# Side-chain swaps in a nanobody against a Pseudomonas DUF2845 domain-containing protein

Target, the Pseudomonas DUF2845 domain-containing protein: MTTSFTLRVLLGVGLLSLTCAAQASSLRCGSQLISVGDRAFEVQQKCGVPVSQDVIGSKETFNSTYRRSEEVRVEEWIYGPDHGMYQYLRFEGGRLVRIDSQRQR

Starting nanobody (both chains numbered sequentially, without an antibody scheme): QVQLQESGGGLVQAGGSLRLSCAASGSVSRILGIGWYRQAPGKQRELLASITNNGYALYADSVKDRFTISRDNAKNTVYLQINSLKPEDTAVYYCNSMGRLYSGSAKQYWGQGTQVTVSS

This is the structural model for those sequences.
Amino acid sequence: MTTSFTLRVLLGVGLLSLTCAAQASSLRCGSQLISVGDRAFEVQQKCGVPVSQDVIGSKETFNSTYRRSEEVRVEEWIYGPDHGMYQYLRFEGGRLVRIDSQRQR
Amino acid sequence: QVQLQESGGGLVQAGGSLRLSCAASGSVSRILGIGWYRQAPGKQRELLASITNNGYALYADSVKDRFTISRDNAKNTVYLQINSLKPEDTAVYYCNSMGRLYSGSAKQYWGQGTQVTVSS
């Protein structure tokens, strides 16, 4: 009895272990395309209001125009799921810097 | 499920103001942001403003001096105050949100729209 339960538990754990994530430089929203570097306003214009939109922190960055460091807002936006896949969009200072496509985190 | 209902549109003279309302029904935990769009005849629908559940607002440059978005969580309602109206602001105004279905898929929800007409 105990050996049979142990084997079933081990097999079940093996089936749950992998979540794949992919980074992309662009994302299609219907007939429109957003890309890394786009402004946050442009992303919402093309993709609509995200399912989730949170400020997750801040980041120090160098502003070459004023030759000084600035603190910029970091946001995460979530779109989806679509067929089990979520799109996690990271914005730094109002610019899209990363697109991660993955199943729920 | 989410349902959105706009109100507050109408006919107004140039320089006037209107307060548009978008009432959302359904699970609040599945709606984190609501946006306002408009569409004039023959033009593409354009984003005007959006607001998150915690009150972060985003505005189009063309309207940020005249339009103000706000949220009343107790009434589950989002407002768009539109001031100093111009004939060019004549359009159907829509609210939009994305919500998660019980199947796990995301779906956009749009209101029916409310007409704003600005006479010169």

None of these binders was made or assayed, and all structures and binding effects are predictions.

## 1. Binder positions 58 and 59

The CDR2 swaps L58→T and Y59→P were disfavored by the calculation. L58 had rested against target Q44, while Y59 only grazed target F41. The mutant could not be placed reliably, perhaps because threonine shortened the nonpolar reach or proline strained the backbone.

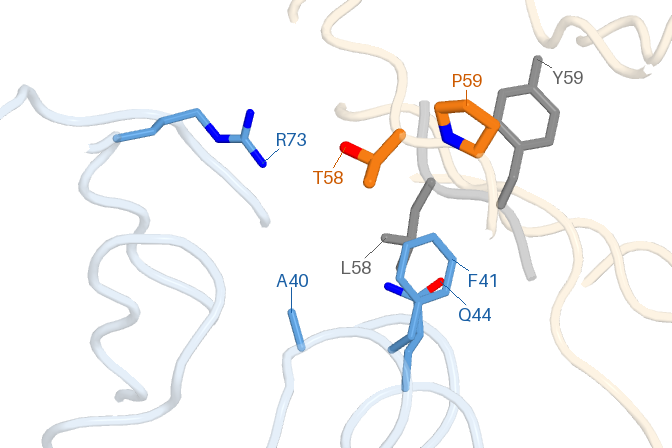
L58→T and Y59→P near target F41, Q44 and R73, with old side chains gray, new ones orange and target residues blue. In every panel, a dashed line is a polar contact in that particular model; the text follows the consensus of the predictions, so the two can differ.

## 2. Binder positions 96 and 106

Predicted affinity was lower with N96→F and A106→Y in CDR3. N96 had skirted target G48 and V49, and A106 had lain against target G80, with a backbone hydrogen bond to P81. No dependable binding mode emerged; either aromatic ring may have been too bulky.

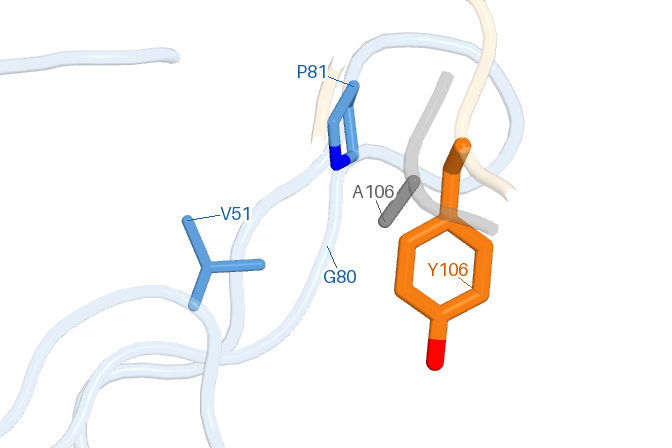
A106→Y beside target V51, G80 and P81.

## 3. Binder positions 50 and 105

S50→V in CDR2 with S105→D in CDR3 gave a poorer predicted binder. Valine lacked the hydroxyl with which S50 had hydrogen-bonded to target Q44, and aspartate added a charge near target P81. The model settled on no convincing complex, leaving either swap suspect.

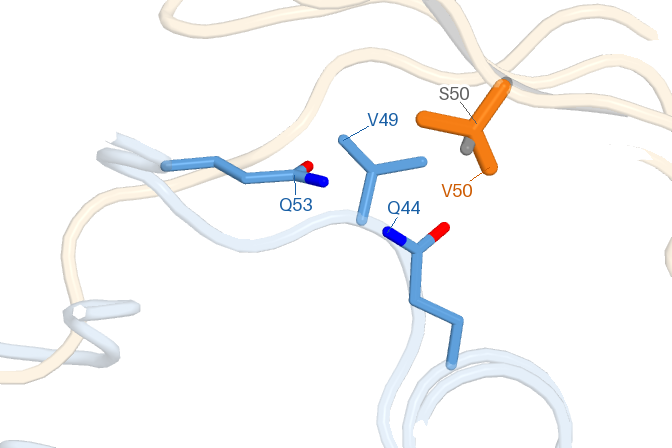
S50→V, overlaid on the earlier pose, near target Q44, V49 and Q53.

## 4. Binder positions 98 and 106

The CDR3 pair M98→S and A106→V was strongly favored by the calculation and became the current lead. M98 had covered target V49 and V51. In a shifted pose, S98 sat against G48 and hydrogen-bonded to the V49 backbone. V106 exchanged alanine's contacts with target G80 and P81 for a site among L27, C29, C47 and Y79, plus a backbone bond to R28.

Binder G99 also gained backbone bonds to target V49 and G80, and binder L101 met target Y79. Together, a small polar residue and a compact hydrophobic one apparently let the loop seat more closely.

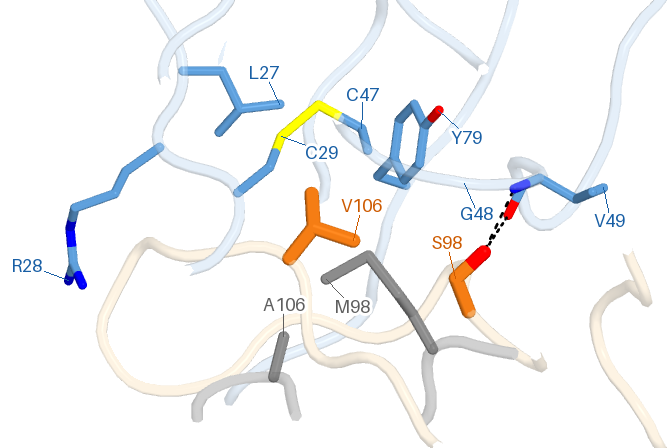
A106→V and M98→S near target L27, R28, C29, C47, G48, V49 and Y79, with the old binder overlaid on the new pose.

## 5. Binder positions 32, 98 and 106

With L32→V, S98→T and V106→M, the nanobody was much less likely to bind, by the model. L32 in CDR1 had leaned on target V51, and the other two residues had anchored the reseated CDR3. No reliable pose was found. Valine may have fallen short, or threonine and methionine may have crowded their sites.

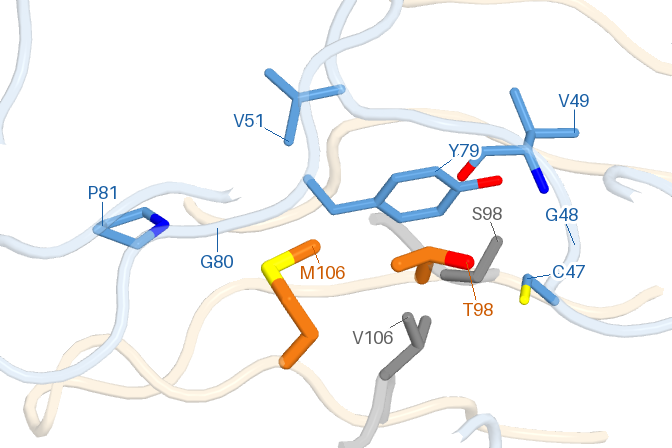
V106→M and S98→T, overlaid on the earlier pose, near target C47, G48, V49 and Y79.

## 6. Binder positions 50 and 52

Predicted affinity was far lower after the CDR2 swaps S50→L and T52→A. S50 had bonded to target Q44 and touched V49, while T52 had bridged target V49 and Q53. The mutant's placement was uncertain, plausibly reflecting a lost hydrogen bond, reduced contact from alanine, or both.

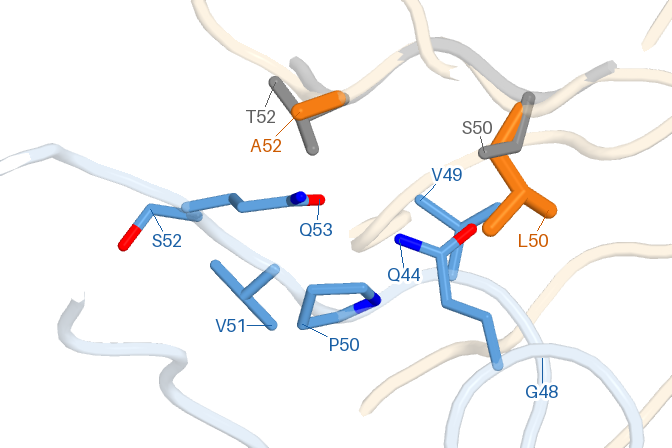
T52→A and S50→L, overlaid on the earlier pose, near target Q44, V49 and Q53.

## 7. Binder positions 33, 50 and 98

The calculation strongly disfavored G33→A, S50→A and S98→T, and yielded no trustworthy complex. G33 in CDR1 had only brushed target V49 and P50. Alanine at 50 removed the hydroxyl that bonded to target Q44, while the other swaps each added a methyl group near V49, where room may have been scarce.

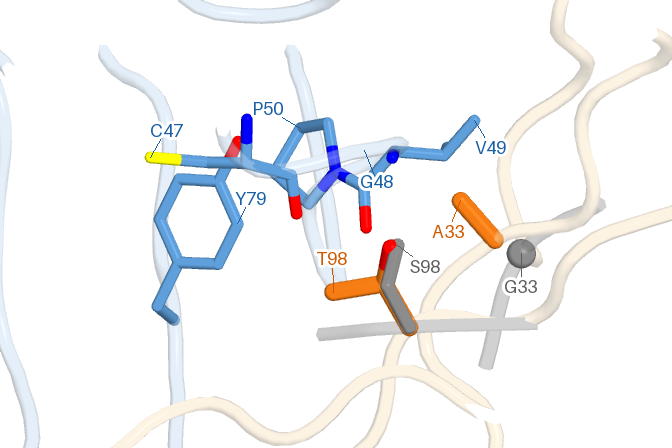
S98→T and G33→A, overlaid on the earlier pose, near target G48, V49 and P50.

## 8. Binder positions 32, 57 and 58

L32→Y, A57→T and L58→M produced a better predicted binder, and all were carried forward. Y32 kept leucine's contact with target V51, and position 57 stayed clear of the target. In the previous lead L58 had engaged only target F41, whereas M58 reached F41, Q44 and W77. Methionine's flexible chain plausibly suited this aromatic patch, although its contribution was not isolated.

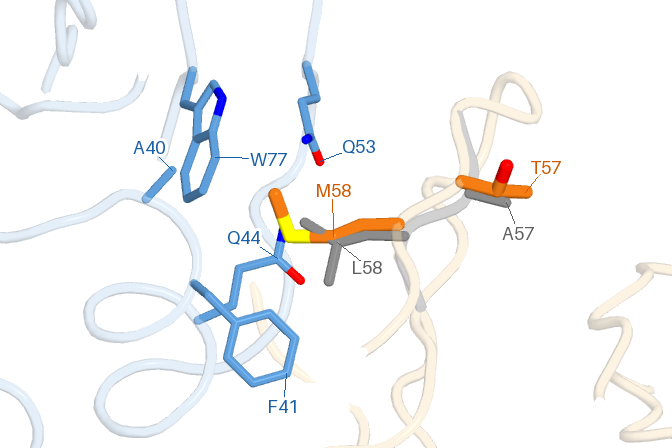
L58→M and A57→T, shown with target F41, Q44, Q53 and W77.

## 9. Binder positions 58 and 99

M58→N combined with G99→S was a much poorer predicted binder, without a credible pose. Short, polar asparagine seemed ill suited to target F41 and W77. Serine added a side chain where glycine had brought the binder backbone close enough to bond with target V49 and G80.

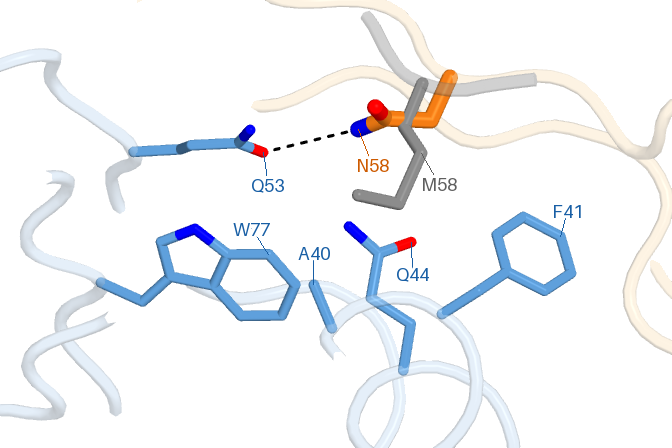
M58→N beside target F41, Q44 and W77.

## 10. Binder positions 51 and 54

Predicted affinity was higher with I51→V and N54→Q in CDR2, making this mutant the current lead. Position 51 remained marginally in touch with target V49, and the light contacts of position 54 moved from target S52 and D54 to V51 and S52. Framework Y37 gained contact with target Q45, while binder S50 and S98 lost packing against V49. These small changes did not clearly explain the gain.

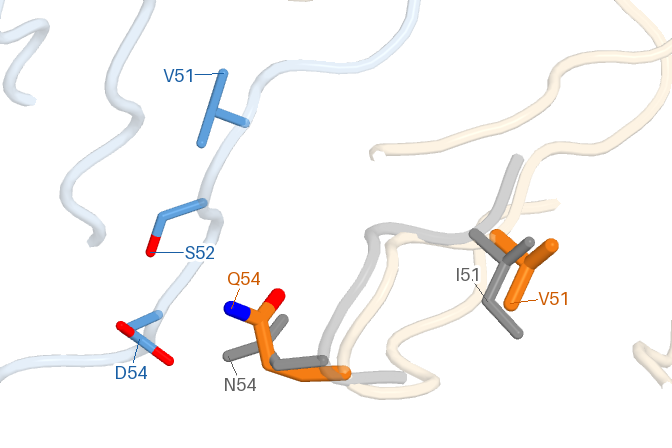
N54→Q and I51→V, shown with target V51, S52 and D54.

## 11. Binder positions 28 and 34

The CDR1 swaps V28→I and I34→T left the nanobody less likely to bind, by the model. Position 28 stayed off the target and position 34 still grazed target V49, yet the pose moved. Binder S98 lost target G48, and its hydrogen bond, directed at the C47 backbone in the current lead, switched to V49. Binder M58 lost target Q44. The effect was presumably indirect, perhaps through altered packing within the nanobody.

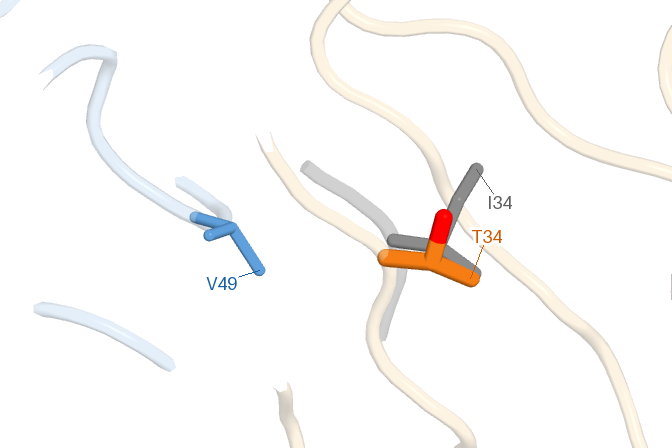
I34→T next to target V49.

## 12. Binder positions 30, 51 and 99

R30→I, V51→I and G99→V lowered predicted affinity sharply. Position 30 made no lasting contact before or after, and position 51 lost its slight touch on target V49. V99 kept neither of glycine's backbone bonds, to target V49 and G80. In the altered pose, binder L101 also left target Y79, suggesting that valine had displaced CDR3.

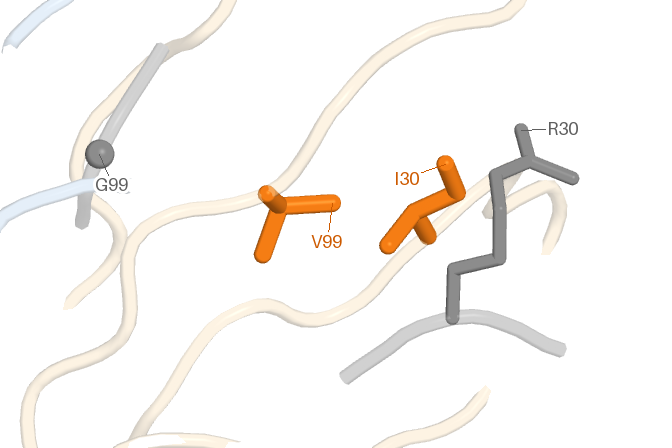
G99→V and R30→I, with the old binder overlaid on the new pose and no target residue near enough to draw.

## 13. Binder positions 50, 99 and 100

The mutant carrying S50→H, G99→S and R100→Q was heavily disfavored by the calculation, which could not position it with confidence. R100 had only skimmed target V51 and G80. Likelier causes were a bulky ring replacing the serine bonded to target Q44, and the loss of glycine where the two backbones met.

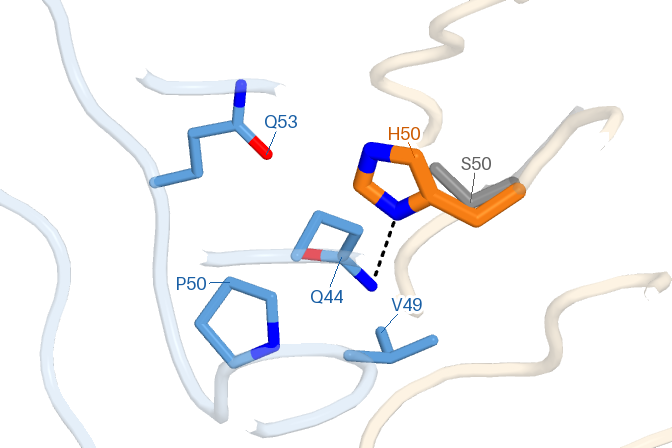
S50→H beside target Q44, V49, P50 and Q53.

## 14. Binder positions 35, 50 and 58

G35→V, S50→E and M58→S made binding far less likely, by the model, and no well-defined complex formed. Valine added bulk where G35 had narrowly met target V49. Glutamate brought length and charge to the site facing target Q44, and serine was probably too short to span F41 and W77.

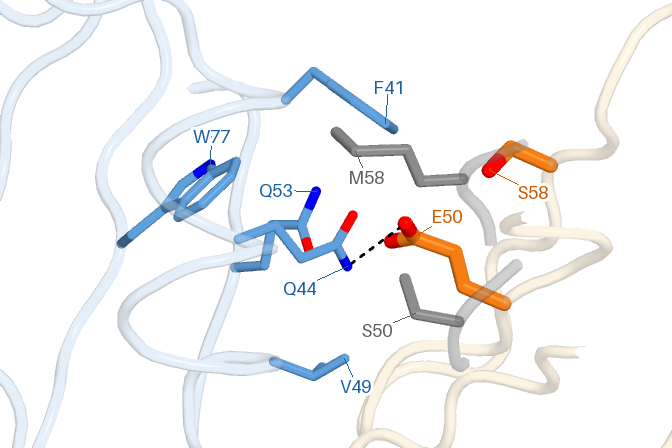
M58→S and S50→E near target F41, Q44, V49 and W77.

## 15. Binder positions 51 and 99

V51→I with G99→V gave a far poorer predicted binder. As in mutant 12, the pose shifted, V99 lost the bonds to target V49 and G80, and binder S98 left target C47 and G48. R30→I was therefore unnecessary for the decline. Since earlier leads had tolerated I51, G99→V was the more probable cause.

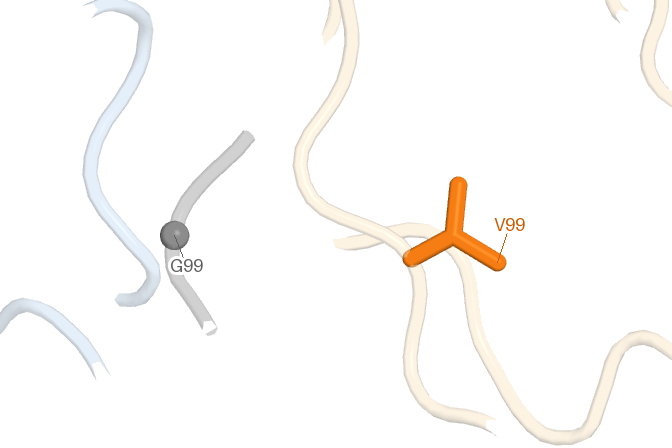
G99→V, with the old binder overlaid on the new pose and no target residue within drawing range.

## 16. Binder positions 52, 56 and 105

Predicted affinity was much lower for T52→D, Y56→V and S105→P. Binder T52 had contacted target V49 and Q53, and Y56 had lain against Q53; their replacements scarcely reached Q53. S105 had hydrogen-bonded to the backbone of target R28 and G30. Proline, which cannot donate such bonds, instead rested on D82. The rearranged complex also lost the bond from binder G99 to target V49, so both CDR2 and CDR3 may have contributed.

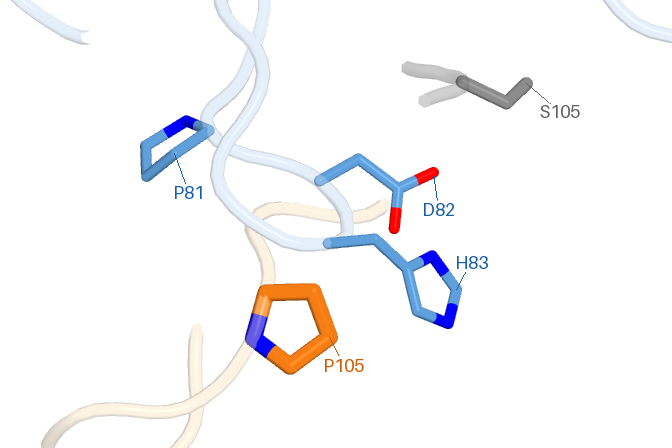
S105→P near target P81, D82 and H83, with the old binder overlaid on the new pose.

## 17. Binder positions 54, 58 and 101

Q54→N, M58→L and L101→G were strongly disfavored by the calculation. Binder N54 gained a hydrogen bond to target D54, but L58 kept only target F41 and Q44, missing W77. G101 retained none of leucine's contacts with target Y79, G80, Y86 and Q87, and the pose changed. Because the first two swaps restored residues of earlier leads, removing this hydrophobic anchor probably mattered most.

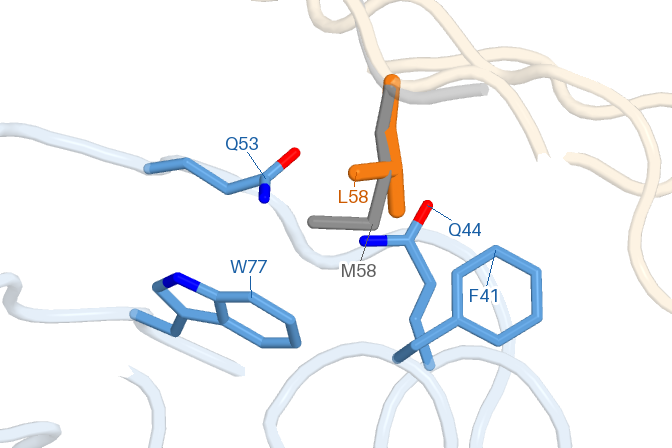
M58→L beside target F41, Q44 and W77.

## 18. Binder positions 32, 50 and 98

With Y32→H, S50→Q and S98→E, the mutant was a much poorer predicted binder and had no reliable placement. Histidine offered target V51 a smaller, more polar ring. Glutamine may have been too long to reproduce serine's bond to target Q44, and glutamate put a charge where S98 had nestled against the backbone of target C47 and G48.

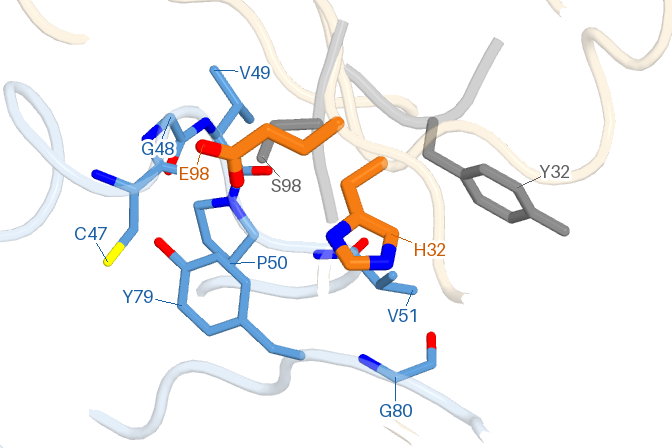
Y32→H and S98→E, overlaid on the earlier pose, near target C47, G48, V49 and V51.

## The best design and what the target favors

Mutant 10 was the best design, with a confidently modelled interface and far higher predicted affinity than the start. It carried L32→Y, I51→V, N54→Q, A57→T, L58→M, M98→S and A106→V.

Final sequence: QVQLQESGGGLVQAGGSLRLSCAASGSVSRIYGIGWYRQAPGKQRELLASVTNQGYTMYADSVKDRFTISRDNAKNTVYLQINSLKPEDTAVYYCNSSGRLYSGSVKQYWGQGTQVTVSS

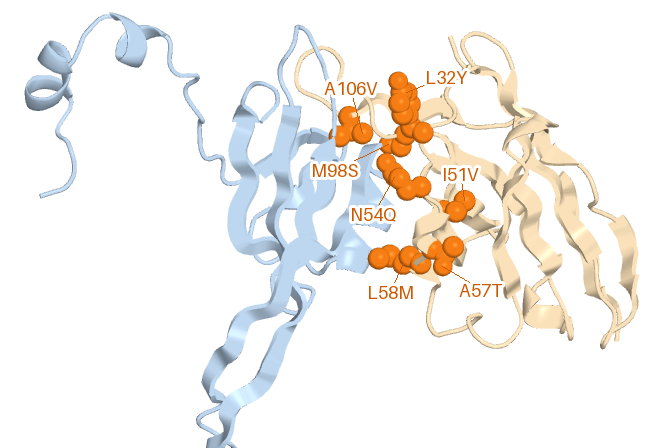
The final complex, with the target pale blue, the binder pale orange and side chains differing from the start as orange spheres.

The predictions favored a CDR3 fitted closely to the target backbone: small, polar S98 at target C47 and G48, glycine at 99 bonding to V49 and G80, and S105 bonding to R28 and G30. Hydrophobic side chains anchored the loop, with binder L101 against target Y79 and Y86, and compact V106 among L27, C29, C47 and Y79.

Along the target helix, they favored serine at binder position 50 for Q44 and a long, nonpolar residue at 58 for F41 and W77, supported by framework Y37, L47 and A60. Binder Y32 covered target V51, while T52 and Y56 engaged Q53.

Swaps were mostly combined, so individual effects remained inferences. The predictions argued against replacing S50 or G99, enlarging S98 or V106, removing the L101 side chain, or placing short polar residues at 58.